# Fitting a minibinder to DNA polymerase III subunit psi

A tyrosine, with its broad ring and polar tip, sits midway along a short strand of our target, between a leucine and a glutamine. The protein is DNA polymerase III subunit psi from Bacteroidota, and the sequence may cover just one domain.

Target sequence: MTESADSIFTEELYQIRPLPTVVLTKPWKEVSQAEQELLARIITALKFSMDGISIIYQDKLDLSALPVKPEKVIYFGALPAGLAHYEHIEAQGVSLVASEELEQLLTNDPARKRLWTALKQLFSI

Starting minibinder, 79 residues: SISAKELEELLEKLLKFVEKNAKNKEVIANALEFLFELAKLVKSKEKMKIIKKYNRKIIEVYMKHGGSNLASYAIVKKQ

A model of the two together, with the target as the first chain:
Amino acid sequence: MTESADSIFTEELYQIRPLPTVVLTKPWKEVSQAEQELLARIITALKFSMDGISIIYQDKLDLSALPVKPEKVIYFGALPAGLAHYEHIEAQGVSLVASEELEQLLTNDPARKRLWTALKQLFSI
Amino acid sequence: SISAKELEELLEKLLKFVEKNAKNKEVIANALEFLFELAKLVKSKEKMKIIKKYNRKIIEVYMKHGGSNLASYAIVKKQ
């Protein structure tokens, strides 16, 4: 909303949606330009801005260690055996999707498509 | 089955509840989803205008109290 409610009549309905927290298994400094651009495309496709999300580094995924309890998490990294990427998972009060690392997604169109399908479910779009 | 007057009274009560819970993003999000579901059910331009009015009022509550940069939510148009 960029103007006062009295000065604008809008024909649209608005909602608020949880911002994603992105968890990476390497520090942002080590994320390549191509990987950063891919992440930006994903975030923009979800209708968020890169400025508005949290990007957190963890050696391995640990939802309890996140500094602000998120509602929605997108994790890029390896999973322990027995878990699956590209599925919507509920754990510890958090809804999440796990993806292969961004580097692996750069050259894997099927994985990017599976990720997008899972993200649409995560954000109900 | 609900008149436009009854709808406005209901949504005013909803707005007051949202205002009392303005820092709870789930309350705000749930109230907005309730309005989306009502919007699917009404056939009247008058009732739709009322729903859109209260959608705007609830968004204003979010922007005033719950929409800080520390918020874990963003405002989006309904697709």
């Amino acid at each position: 909303m960029t103007e006062s409610a009295d000065s604008i009549f809008t024909e649209e309905l608005y909602q608020i949606r949880p911002l994603p927290t992105v968890v990476l298994t390497k520090p942002w400094k080590e994320v390549s330009q191509a990987e950063q651009e891919l992440l930006a495309r994903i975030i923009t496709a979800l209708k968020f801005s890169m400025d508005g999300i949290s990007i957190i580094y963890q050696d391995k995924l640990d939802l309890s260690a996140l500094p602000v309890k998120p509602e929605k998490v997108i994790y890029f990294g390896a999973l322990p055996a027995g878990l699956a990427h590209y599925e919507h998972i509920e754990a510890q009060g958090v809804s999440l999707v796990a993806s292969e690392e961004l580097e692996q997604l750069l050259t894997n169109d099927p994985a990017r498509k599976r990720l997008w399908t899972a993200l649409k479910q995560l954000f109900s779009i | 089955s609900i008149s436009a007057k009854e709808l406005e009274e209901l949504l005013e009560k909803l707005l007051k509840f949202v205002e009392k819970n303005a820092k709870n993003k789930e309350v705000i999000a749930n109230a907005l989803e309730f309005l989306f579901e009502l919007a699917k059910l009404v056939k009247s331009k008058e009732k739709m205008k009322i729903i859109k009015k209260y959608n705007r009022k609830i968004i204003e509550v979010y922007m005033k109290h719950g929409g800080s940069n520390l918020a874990s939510y963003a405002i989006v148009k309904k697709q």

Every structure here is modelled, and every verdict on binding is a prediction drawn from the modelled interface, with nothing measured. Each mutant changes the binder and is compared with the best design so far, the incumbent. The starting design has no convincing placement on the target.

## Helix 3 and the binder's strand

What do M48F and G66Y, both in helix 3, do to the starting design? Predicted binding is improved, and this mutant becomes the incumbent. A pose emerges with the binder's F48 against target F9, E12 and L13, while Y66 finds no lasting partner. A ring suits that largely greasy patch, though the two changes are not tested apart.

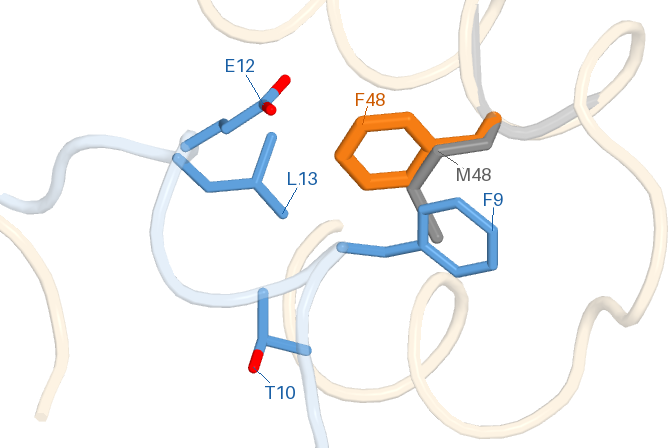
Binder change M48F beside target F9, T10, E12 and L13, with the old side chain gray, the new one orange and target residues blue. These views use one predicted model apiece and draw its polar contacts as dashes; a bond that most other predictions lack is treated as absent in the text.

How about I59Y in helix 3, S72I in the following loop and A74V in the strand? Predicted binding is sharply reduced, and no reliable pose remains. I59 had rested on target Y14, while S72 and A74 made backbone hydrogen bonds to target L19 and R17. Larger side chains may crowd this close fit.

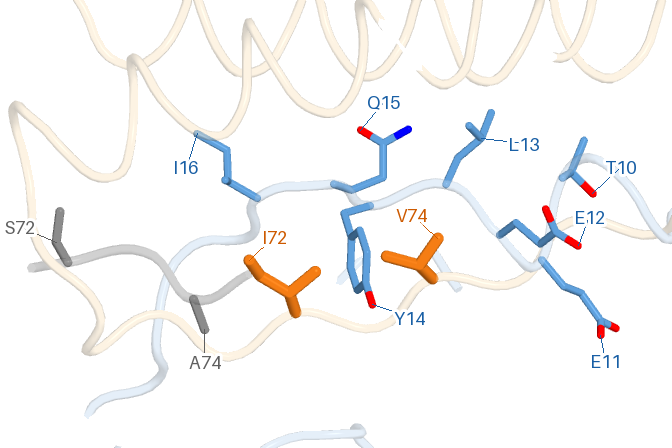
A74V and S72I laid onto the earlier pose, with target T10 through I16.

What follows from I75T alone, in the strand? Again predicted binding is greatly reduced and the placement becomes uncertain. Threonine keeps isoleucine's branching but is smaller and polar, so this pose probably leans on the packing of I75 against target Y14.

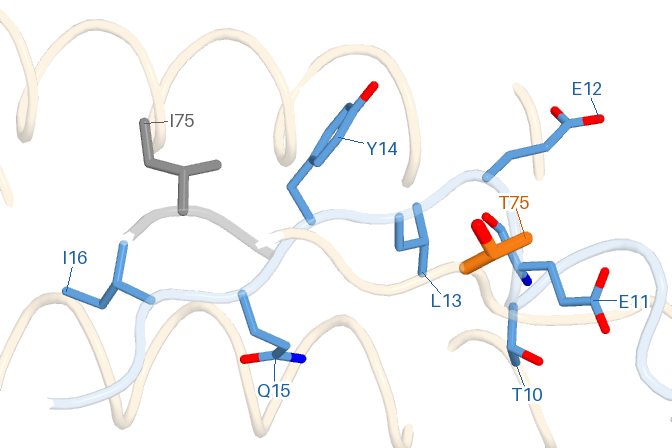
I75T laid onto the earlier pose, with target T10 through I16.

## Helix 2 and its neighbours

Where do K25Y in helix 2 and Y62F and H65K in helix 3 take us? They give improved predicted binding and a new incumbent. K25 only grazed target I16, but Y25 covers target I16, P18 and L19 and hydrogen-bonds to the backbone of R17. F62 stays on target I16, and K65 has no regular partner. Elsewhere, Y66 reaches target D51 and G52, while Y73 leaves target I16 and P18. Y25 is the likeliest contributor, offering a ring to nonpolar neighbours and a hydroxyl for hydrogen bonding.

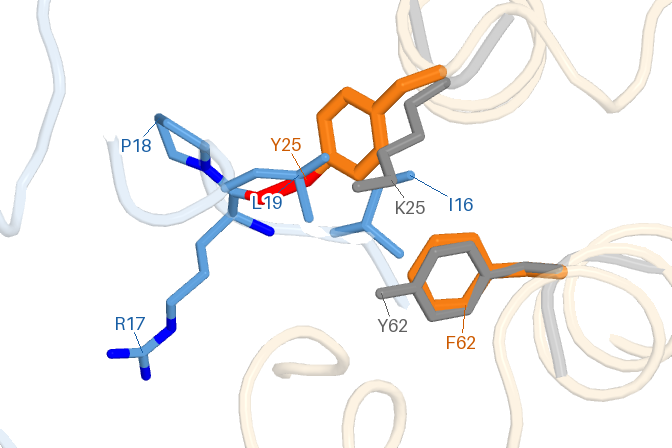
K25Y and Y62F with target I16, R17, P18 and L19.

Does it matter if helix 3 carries K52R? Predicted binding is essentially unchanged, so the incumbent stays. The salt bridge moves from target E12 to E11, and packing on target L13 persists. Either long, positive side chain seems to serve.

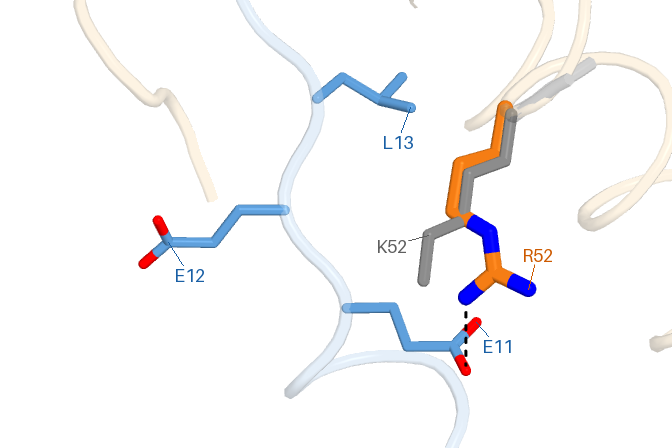
K52R with target E11, E12 and L13.

What comes of S68R and N69S in the loop, with K78L in the strand? The result is reduced predicted binding. Position 68 has no stable contact either way, and S69 gives up the packing of N69 on target K47. L78 keeps target Q15 and adds a backbone hydrogen bond to target L13, but L32 loses its bond to target Q15, and Y66 leaves target D51 and G52. The losses apparently outweigh the gain.

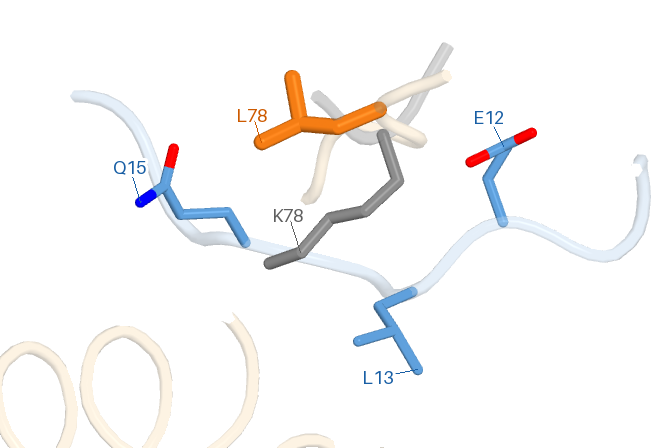
K78L with target E12, L13 and Q15.

And if S68R is paired with E33R, in helix 2? Predicted binding is about level, and neither change is kept. Position 33 still only brushes target Q15, and R68 has no regular partner. Small shifts elsewhere, with Y73 bonding to target S49 and Y66 leaving target G52, may cancel.

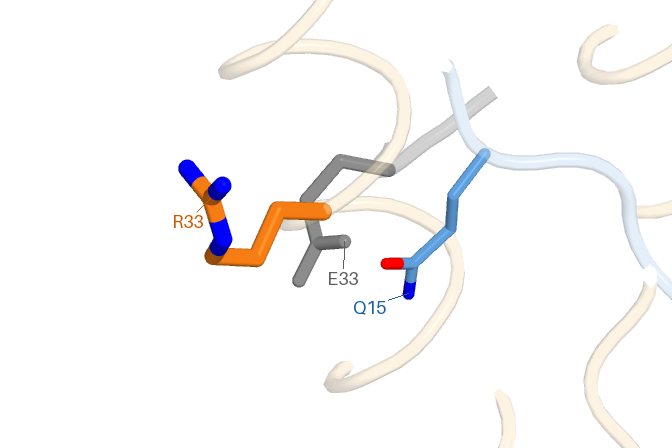
E33R with target Q15.

How does helix 2 take L32K, E33D and F36I together? Predicted binding is severely reduced, with no trustworthy pose. L32 had packed on target Q15 and I16, and F36 on target L13, whereas E33 was marginal. A charge and a smaller side chain plausibly spoil this nonpolar face.

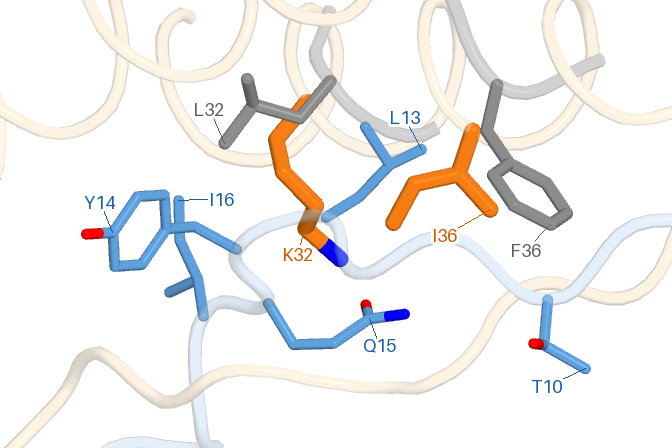
L32K and F36I with target T10 and L13 through I16.

## The loops and the helix faces

What is the effect of F48Y in helix 3 with the loop changes S44V and L70M? They leave predicted binding much as it was, and the incumbent holds. Position 44 stays out of steady contact, and Y48 meets target F9 and L13 as phenylalanine did. M70 keeps the leucine's contacts with target L19, F48 and G52 and adds P20. These look like swaps between near equivalents.

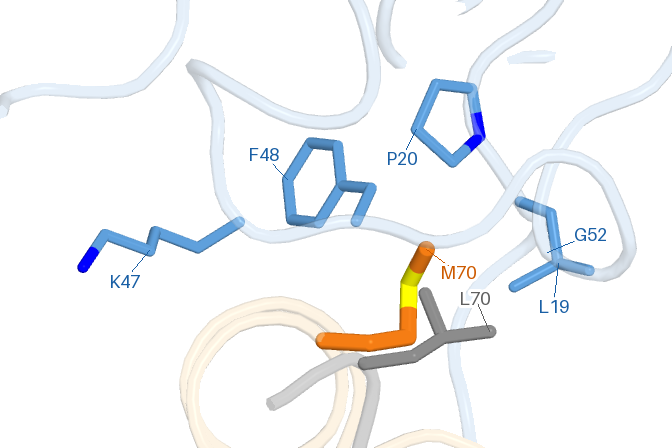
L70M with target L19, P20, K47, F48 and G52.

Suppose we make E26H in helix 2, N55T in helix 3 and K77S in the strand? Predicted binding is heavily reduced, and the model cannot settle on a pose. E26 merely skimmed target V68, but K77 packed on target Y14, and N55 both packed on target L13 and Y14 and hydrogen-bonded to the Y14 backbone. The shorter threonine and serine may not reach.

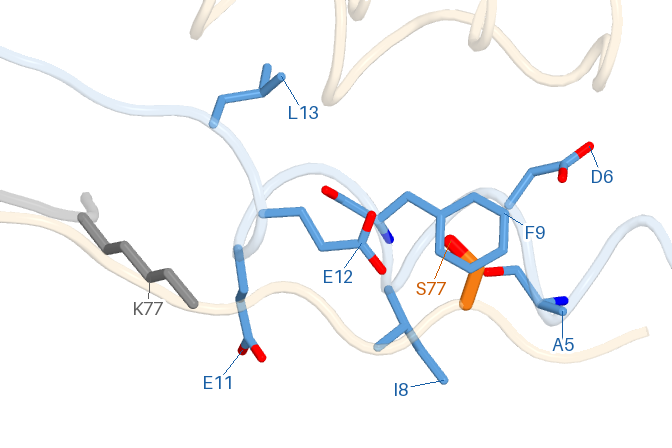
K77S laid onto the earlier pose, with target A5, D6, I8, F9 and E11 through L13.

What happens with Y25R by itself, in helix 2? Predicted binding is reduced. Arginine keeps target L19 and bonds to the backbone of target D51, but abandons target I16, P18 and the R17 backbone. That suggests a ring fits here better than a flexible, charged chain.

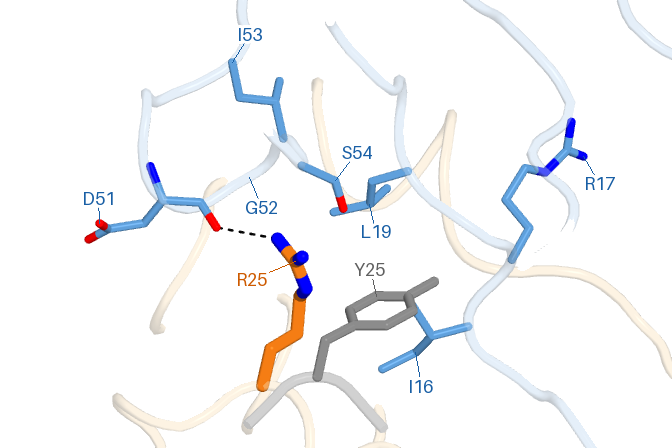
Y25R with target I16, R17, L19 and D51 through S54.

How do R56I and F62V in helix 3 combine with I75D in the strand? Predicted binding is greatly improved, making this the incumbent. I56 still packs on target Y14 and V62 on target I16, while D75 leaves Y14 and lightly touches target E11 and E12. The binder shifts, bringing F36 onto target Y14 and Q15 as L32 leaves Q15. Since I75T cost so much, the new pose may be what makes a polar residue acceptable at 75. The contacts alone do not explain so large a gain.

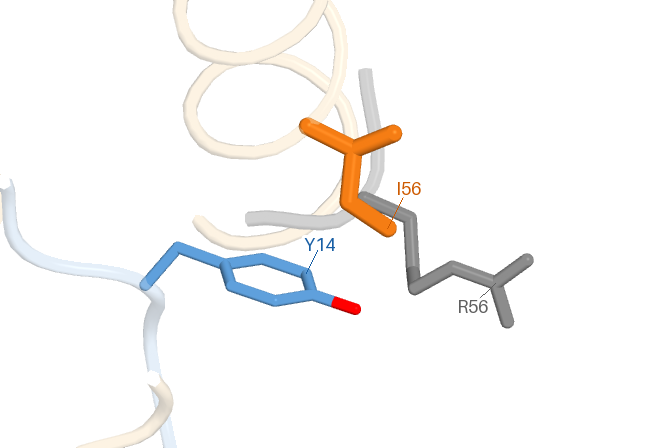
R56I with target Y14.

What does the loop change S68R do alone on this background? It yields improved predicted binding and is carried forward. S68 grazed target K47, and R68 has no lasting contact, so the benefit is presumably indirect. The pose moves again: L70 takes up target Y14 as F36 and I56 withdraw, and S72 packs on target F48 and bonds to the backbone of target K47. The earlier mutants carrying R68 showed no gain, so context evidently matters.

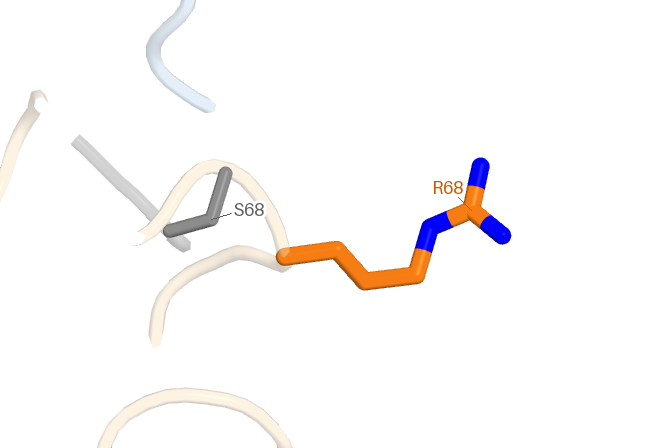
S68R, with no target residue near enough to be drawn.

## Around the target's strand

How does E33R fare alone, in helix 2? Predicted binding is strongly reduced. The faint contact with target Q15 fades, Y25 leaves target R17 and P18, and Y73 loses its bond to the backbone of target G52, although K65 gains a salt bridge with target D51. The same change was tolerated alongside S68R earlier, so its cost probably depends on the pose.

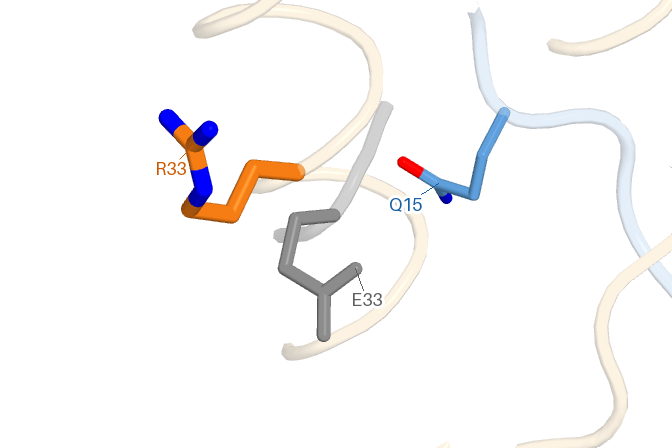
E33R with target Q15.

What about V62F, in helix 3? Here too, predicted binding is much reduced. Both side chains touch target I16, but with the ring present, A29 loses I16 and Y73 loses its bond to target G52. Earlier incumbents carried a ring here, yet the present fit appears to favor something smaller.

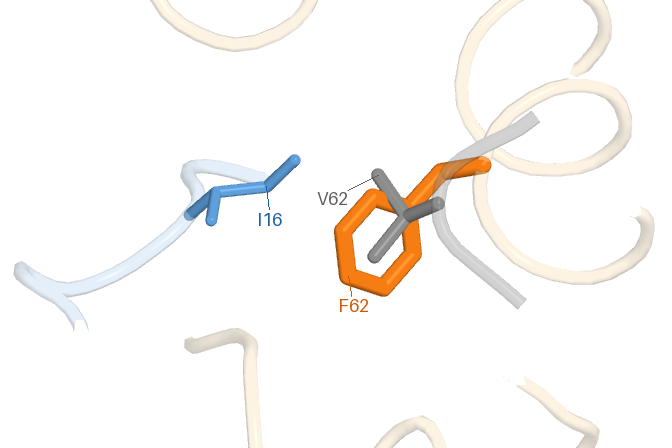
V62F with target I16.

What do two prolines, S72P in the loop and A74P in the strand, bring? Predicted binding is reduced by a wide margin. S72 had hydrogen-bonded to target R17 and K47, and A74 lay lightly along target Y14 through R17. In a shifted pose, P72 meets target Y14, P74 meets target E12, and Y25 leaves target R17 and P18. Proline is rigid and lacks a backbone NH, which may disrupt pairing with the target's strand.

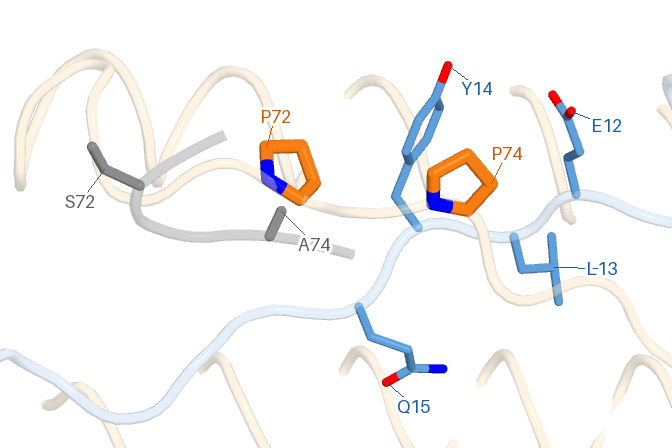
S72P and A74P with target E12 through Q15.

And A74E alone? It brings a large reduction in predicted binding. E74 packs on target Q15 and forms a backbone hydrogen bond with target L13, but the binder moves, taking Y25 off target R17 and P18 and L70 off target Y14. The strand seems to slip out of register.

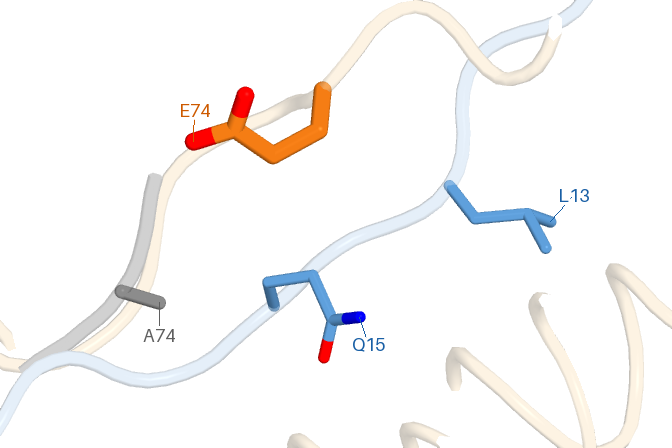
A74E with target L13 and Q15.

What if A74E is joined by I56R and V62F in helix 3? Predicted binding is again steeply reduced. R56 packs on target Y14, which I56 only skims, F62 touches target I16, and E74 repeats its contacts with target L13 and Q15. The pose shifts, and K52 and Y66 lose hydrogen bonds to target E12 and S49. Two of these changes are already costly singly, so the part played by R56 is unclear.

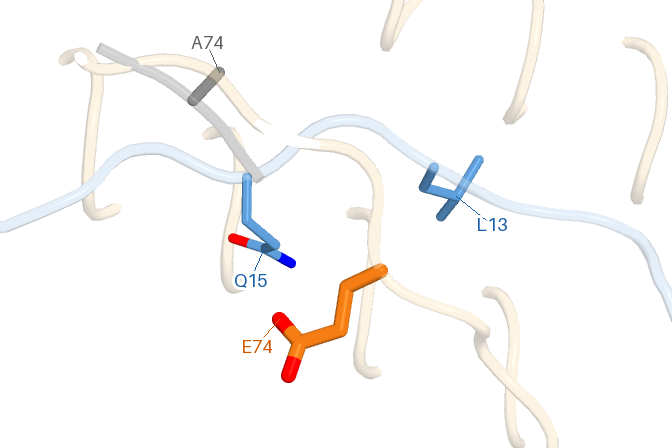
A74E in the triple mutant, with target L13 and Q15.

What do I56R and V62F do with D75I, in the strand? Predicted binding is reduced substantially. In the incumbent, D75 pairs its backbone with target Q15 and forms a salt bridge with target R17, and I75 trades both for packing on target Y14. R56 also meets Y14 and bonds to the backbone of target E12, while F62 stays on target I16. The lost salt bridge may matter, but V62F could account for the drop unaided.

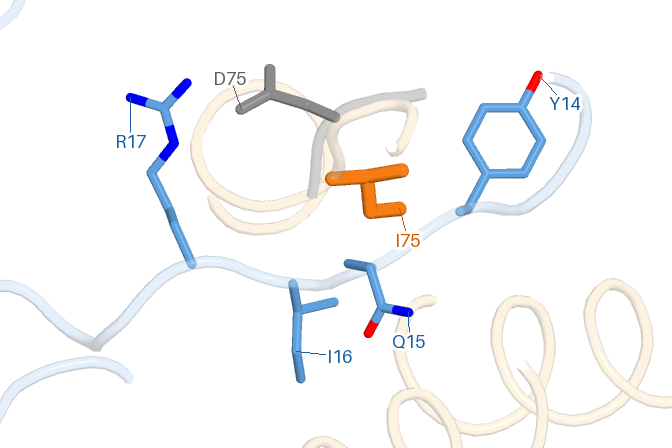
D75I with target Y14 through R17.

## The whole interface

The best design is the single S68R mutant, carrying K25Y, M48F, R56I, Y62V, H65K, G66Y, S68R and I75D relative to the start. Its predicted binding is far improved over the starting design, and its modelled interface is confident.

Final sequence: SISAKELEELLEKLLKFVEKNAKNYEVIANALEFLFELAKLVKSKEKFKIIKKYNIKIIEVVMKKYGRNLASYADVKKQ

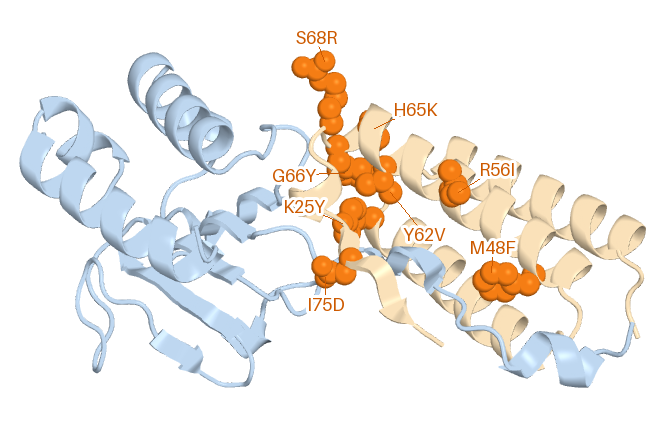
The final complex, with the target pale blue, the binder pale orange and side chains that differ from the start as orange spheres.

The predictions favor a binder that covers the target's L13, Y14 and I16 with mostly nonpolar side chains while pairing with the backbone alongside. Binder F36, F48 and I51 surround target L13, and I59, L70 and V76 meet target Y14, whose backbone bonds to N55. Binder I28, A29, L32 and a small V62 enclose target I16, with an aromatic Y25 extending over target P18 and L19. Lysine or arginine at 52 was acceptable beside the target's glutamates.

Binder Y73, D75, K77 and Q79 pair their backbones with target R17, Q15, L13 and E11, and the acidic D75 also complements R17. Y66, S72 and Y73 hold the target's loop from K47 to G52.

In this pose, the predictions argue against a ring at 62, arginine at 33, glutamate at 74 and paired prolines at 72 and 74. Earlier poses also caution against arginine at 25 and against jointly changing L32 and F36. A new local contact is poor compensation when the rest of the binder slides out of place.